User: The target is the YjeF C-terminal domain-containing protein from Verrucomicrobiota.

Target sequence: MLRRCKGKRLLTPHPGEMKRLFRDEQQSRGKTATKFCDRFPVTLLLKGSRTIIAERGRLLSYNTTGSPGMATGGMGDVLTGVCAALLGQGLSPYDAARVGAWLCGRAAEIAIFNGNQSERSLLPRDVLHHLGDAFKEL

Starting minibinder: MDFSKFLGEVGRKLIRGGGELSPREVFEIMRRAARRYGVSKEDVIKFVKFALMVAEKMDLSERAENFVKDLLERLENSN

Here is the predicted structure of the unmutated complex.
Amino acid sequence: MLRRCKGKRLLTPHPGEMKRLFRDEQQSRGKTATKFCDRFPVTLLLKGSRTIIAERGRLLSYNTTGSPGMATGGMGDVLTGVCAALLGQGLSPYDAARVGAWLCGRAAEIAIFNGNQSERSLLPRDVLHHLGDAFKEL
Amino acid sequence: MDFSKFLGEVGRKLIRGGGELSPREVFEIMRRAARRYGVSKEDVIKFVKFALMVAEKMDLSERAENFVKDLLERLENSN
């Protein structure tokens, strides 16, 4: 089921939700995101090993920050919450998705590099604790 | 305590609200989610302070800053 938000059109589906929203032939994640946004007038944040931010009429944006340690339960919900906060402050859906993905990924890197975490020990709370540090680098 | 589920629930409700929610409505959404997932008041306040930092430094509207300040005040004064 396609989820619609009045006035702001950002979708951050989990992989299972994405399959339900847009079952398609086996394609690269970039091609899938492009086809989805050609059909639906939304900004798509497609979660995965490299988060893709897609919107009709724009080149695909691939997030460059993060760690394999972010492939843990609950990390996608942190990303959704951060993006929602940015939307609420007036960023466009596209900018909220790009900045939110970058911040979460960078916070994870800081937790691993400068903190007491490794890729195996990284938790959603560690990302939260370093969001401010990540933001200062913007 | 499950902070990720808290953020997910709050985030989805804020997105669904389309920017038309008041600080009071957001406070109540956050309060209910925090109780449901066992999130401390201190952790909720930490996230809202991050949002205030963003509002202040990204040259966002005075309205956005005042919204987040109102929300933070409600959180700090809650029991």

Model: All structures and binding effects discussed here come from computation, not measurement.

User: What does p.Ile15Leu do in the binder's first helix?

Model: The mutant ranks about level with the starting design, which stays as the working design. Ile15 touches the target's Ala84 and Leu87, while leucine reaches only Ala84. Both are hydrophobic and equal in size, and the Leu87 contact seems dispensable.

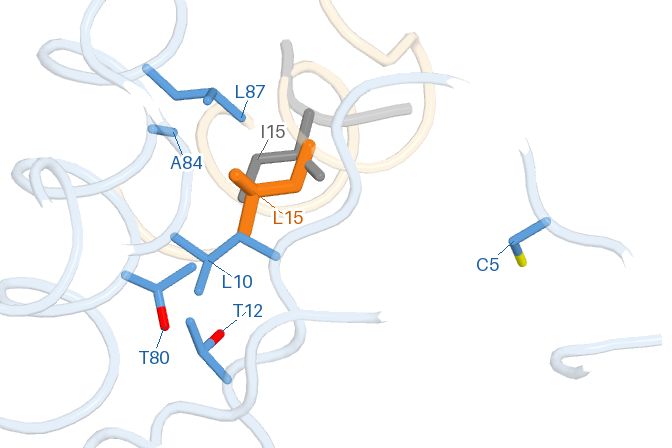
The p.Ile15Leu swap near target Ala84 and Leu87, with the old side chain gray, the new one orange and target residues blue. Only one of the repeated predictions is pictured each time, with dashes for its possible hydrogen bonds; some don't hold up in repeat predictions, and the text doesn't count them.

User: What about p.Phe50Tyr with p.Val54Ile, both in the third helix?

Model: The pair is expected to hurt badly and is dropped. Phe50 lies against the target's Leu131, Gly132 and Phe135, and Val54 against its Gln89 and Phe135. The mutant cannot be placed reliably, so its contacts are unknown. An added hydroxyl or extra bulk might disturb this largely nonpolar patch, but the two effects cannot be separated here.

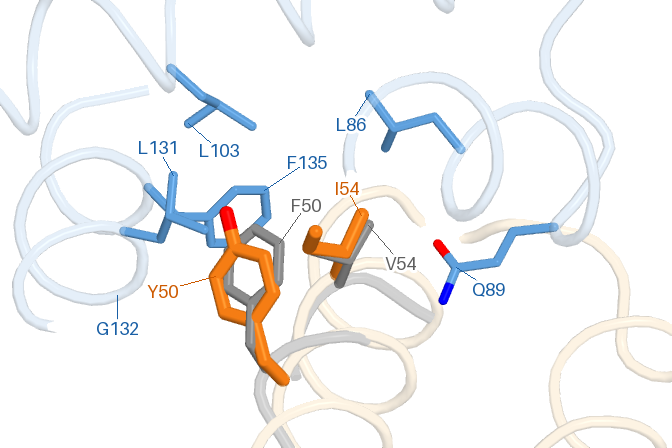
The p.Phe50Tyr and p.Val54Ile swaps near target Gln89, Leu131, Gly132 and Phe135.

User: And p.Ala51Pro, in the same helix?

Model: This is a poorer predicted binder, so alanine stays. Ala51 makes a backbone hydrogen bond to the target's Gln89, whereas the mutant has no dependable modelled position. Proline lacks the amide hydrogen a helix needs and probably distorts this stretch.

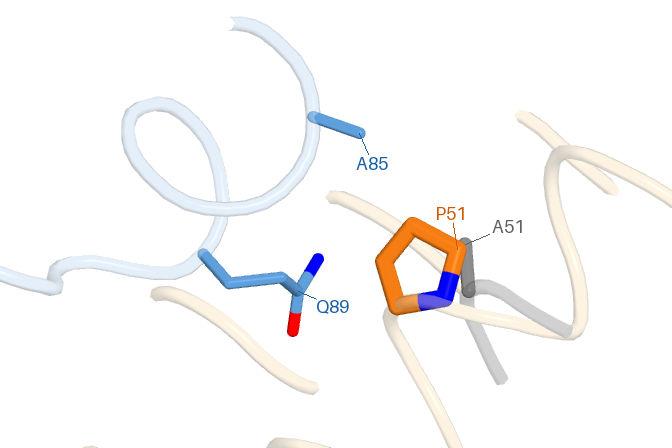
The p.Ala51Pro swap beside target Ala85 and Gln89.

User: How does p.Ala51Leu fare?

Model: It ranks better and becomes the working design. Leucine keeps the backbone bond and adds side-chain contact with the target's Ala85 and Gln89, apparently filling space that alanine leaves empty while preserving the helix. Elsewhere, binder Leu14 gains target Ala85 and binder Asp43 gains target Arg125 and Leu128 as packing partners, though binder Phe47 loses target Val82.

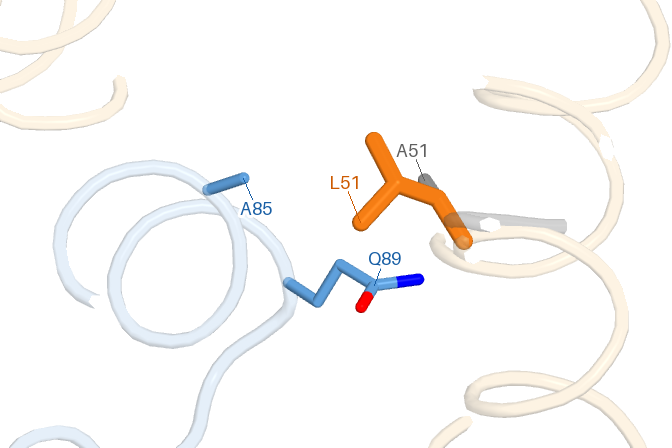
The p.Ala51Leu swap beside target Ala85 and Gln89.

User: What happens with p.Val54Ile alone?

Model: The mutant is far inferior by the score, so valine remains. Either side chain touches the target's Leu86 and Phe135, so the local contacts do not explain the drop. However, binder Asp43 loses its salt bridge to target Arg125, and binder Leu14 loses target Ala85. The extra carbon may shift the binder in a tight site. This swap could also account for the earlier pair's result, leaving Tyr50 unjudged.

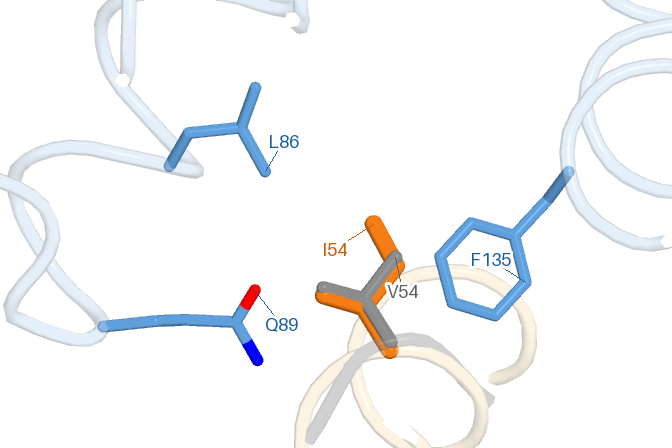
The p.Val54Ile swap among target Leu86, Gln89 and Phe135.

User: What of p.Phe3Leu with p.Ile15Leu, in the first helix?

Model: Together they are expected to help, and both enter the working design. Phe3 touches the target's Pro124 and Leu128, while Leu3 touches Arg125 and Leu128. Position 15 keeps target Ala84, and binder Phe47 regains target Val82. Since p.Ile15Leu alone made little difference earlier, the smaller residue at position 3 is the likelier cause, though it is not isolated.

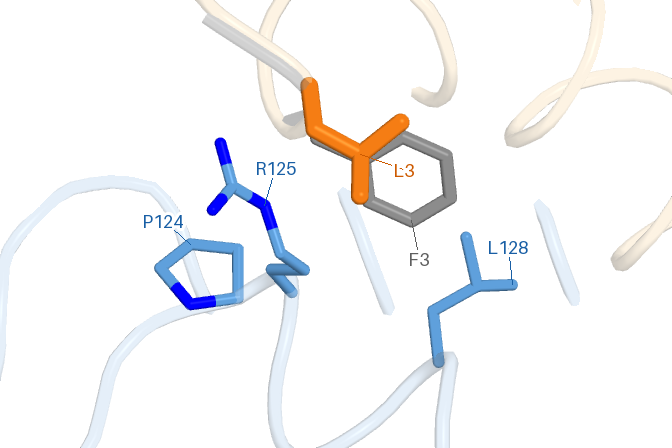
The p.Phe3Leu swap near target Pro124, Arg125 and Leu128.

User: And p.Leu3Val at that position?

Model: Valine gives a better predicted binder and is carried forward. It keeps leucine's contacts with the target's Arg125 and Leu128 and adds Pro124. Binder Met1 also meets target Arg125, and binder Lys46 meets target Leu128. A compact hydrophobic side chain plausibly lets the binder settle closer here.

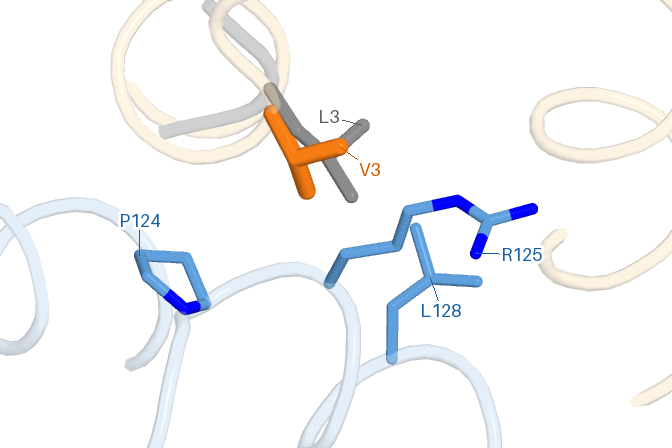
The p.Leu3Val swap near target Pro124, Arg125 and Leu128.

User: What does p.Leu14Ala do, further along the first helix?

Model: It ranks worse, and leucine is kept. Leu14 covers the target's Ala84 and Ala85, but alanine makes no lasting contact, probably because it is too short to reach such small residues. The salt bridge from binder Arg12 to target Asp77 also disappears.

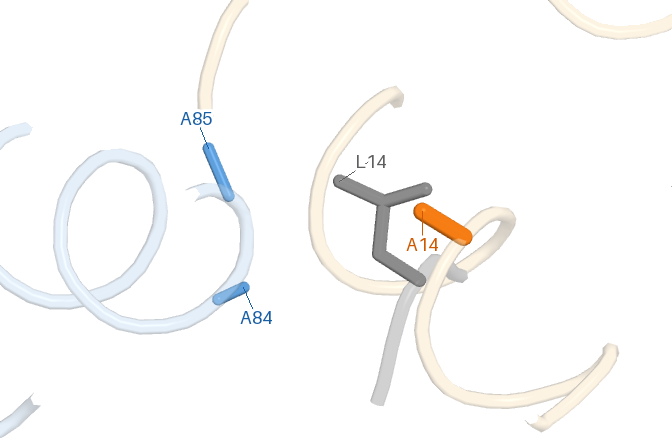
The p.Leu14Ala swap opposite target Ala84 and Ala85.

User: How about p.Gly8Tyr in the first helix, with p.Glu20Gly in the following loop?

Model: The ranking hardly moves, and neither swap is kept. Gly8 only grazes the target's Asp77, whereas tyrosine rests against Asp77 and Thr80. Position 20 has no stable target contact either way. Binder Leu7 and Leu15 gain contacts, but binder Arg12 loses its salt bridge and binder Leu14 its hold on both target alanines, so gains and losses may cancel.

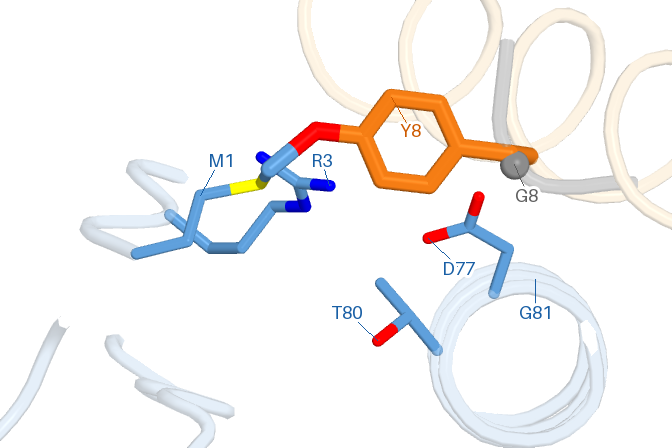
The p.Gly8Tyr swap near target Asp77, Thr80 and Gly81.

User: What about p.Ser4Leu, near the start of the first helix?

Model: It is a much poorer predicted binder, so serine stays. Ser4 sits against the target's Gly74 and Pro124, and the mutant yields no trustworthy bound arrangement. Lying against a glycine suggests a close approach to the target's backbone, with too little room for leucine.

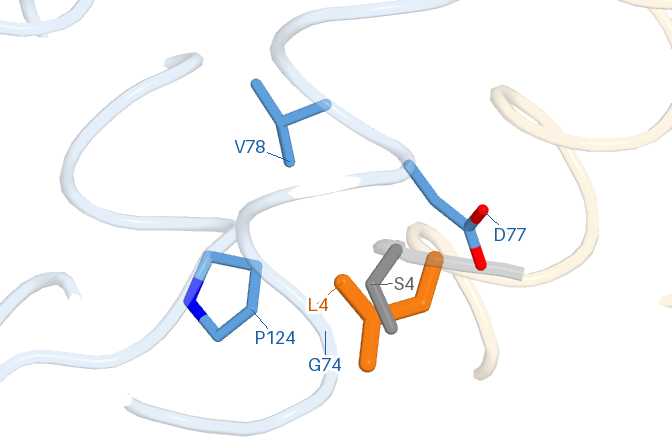
The p.Ser4Leu swap near target Gly74 and Pro124.

User: And p.Glu20Ala, in the loop?

Model: No real change is expected, and the working design stands. Neither glutamate nor alanine holds a contact with the target, so the negative charge seems to matter little.

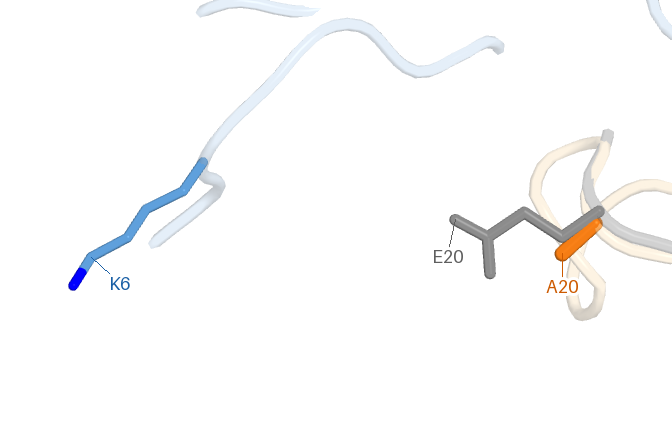
The p.Glu20Ala swap with target Lys6.

User: How does p.Met58Leu do in the third helix?

Model: The two designs are comparable by the score, and methionine is retained. Met58 touches the target's Leu91 and Phe135, while the shorter leucine keeps only Phe135. Hydrophobic contact with that ring may be sufficient.

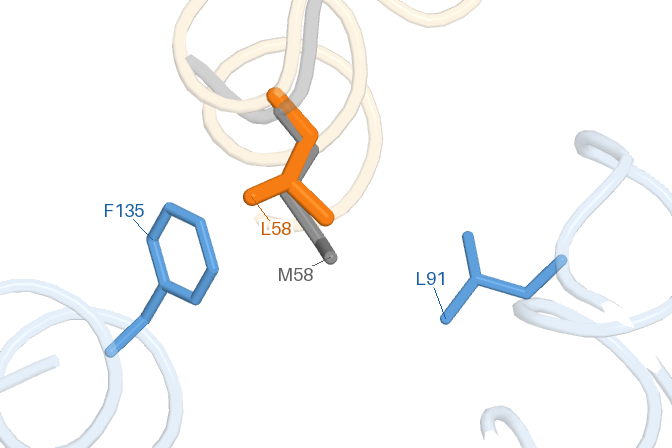
The p.Met58Leu swap beside target Leu91 and Phe135.

User: What of p.Gly18Leu, in the loop after the first helix?

Model: It ranks about the same and is set aside. Leucine reaches the target's Leu87, where glycine has no consistent partner. As at binder position 15, touching Leu87 appears to add little.

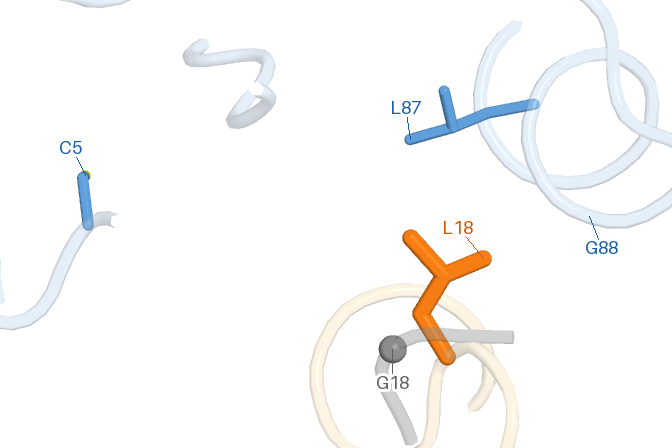
The p.Gly18Leu swap near target Leu87 and Gly88.

User: And p.Arg16Lys, in the first helix?

Model: This is expected neither to help nor to hurt, so arginine stays. Neither side chain engages the target steadily. In the starting design, Arg16 lies near the target's like-charged Arg3, but lysine is positive too, so this swap does not test removing the charge.

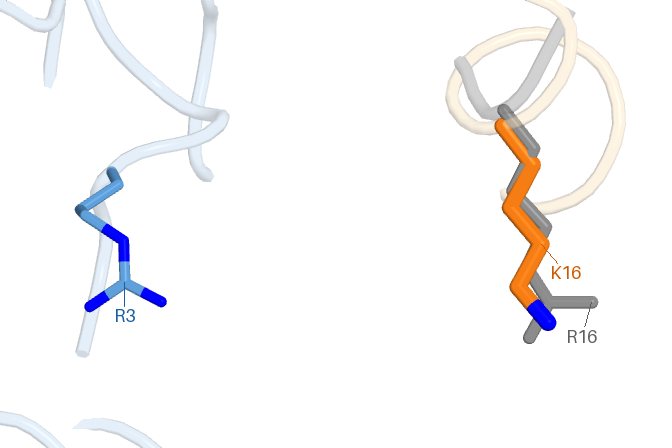
The p.Arg16Lys swap with target Arg3.

User: What does p.Met53Trp do in the third helix?

Model: It is a similar predicted binder and is not adopted. Both residues touch the target's Gly132, Phe135 and Lys136. There seems to be room for the large ring, but it finds no new partner.

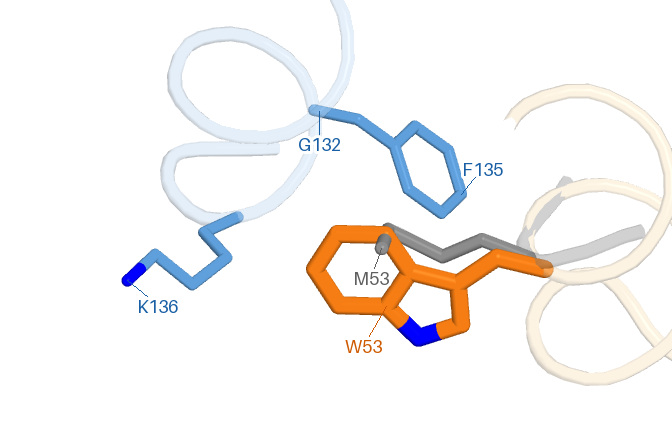
The p.Met53Trp swap against target Gly132, Phe135 and Lys136.

User: And p.Met1Gln, at the binder's N-terminus?

Model: The ranking is essentially unchanged, so methionine remains. Met1 leans on the target's Arg125, and polar glutamine gives up that contact. A potentially mobile chain end probably contributes little.

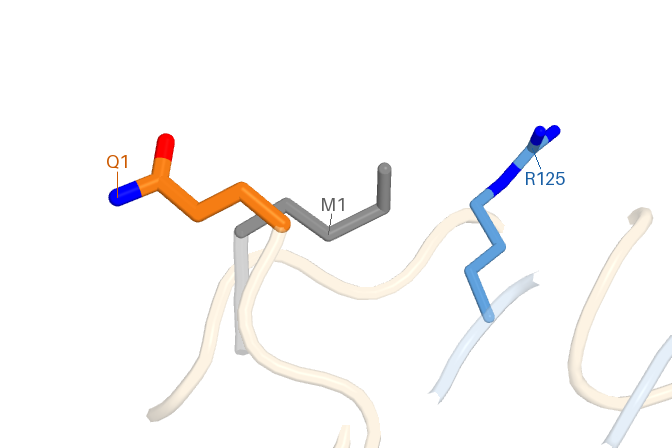
The p.Met1Gln swap near target Arg125.

User: Which design is best overall, and what does this target want?

Model: The best carries p.Phe3Val, p.Ile15Leu and p.Ala51Leu. It ranks far better than the start, and its interface is predicted with confidence.

Final sequence: MDVSKFLGEVGRKLLRGGGELSPREVFEIMRRAARRYGVSKEDVIKFVKFLLMVAEKMDLSERAENFVKDLLERLENSN

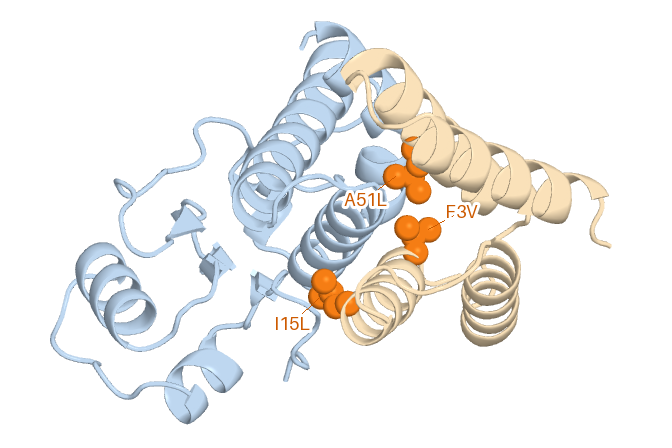
The final complex, with the target pale blue, the binder pale orange and the side chains that differ from the start as orange spheres.

The predictions favor two binder helices laying well-sized hydrophobic side chains on a mostly helical target surface. In the first helix, they favor compact Val3 against target Pro124, Arg125 and Leu128, small Ser4 beside target Gly74, and leucine's reach at position 14 over target Ala84 and Ala85. In the third, they favor Leu51 against target Ala85 and Gln89, and valine at 54 against target Leu86 and Phe135.

The binder's aromatic Phe47 and Phe50 cover the hydrophobic patch around target Leu131, while its Arg12 and Asp43 form salt bridges with target Asp77 and Arg125, though none of these is tested by a swap of its own. Binder positions 1, 15, 16, 18, 20, 53 and 58 tolerate the swaps tried. The predictions argue against leucine's bulk at 4, alanine at 14, proline at 51 and even the one extra carbon of isoleucine at 54.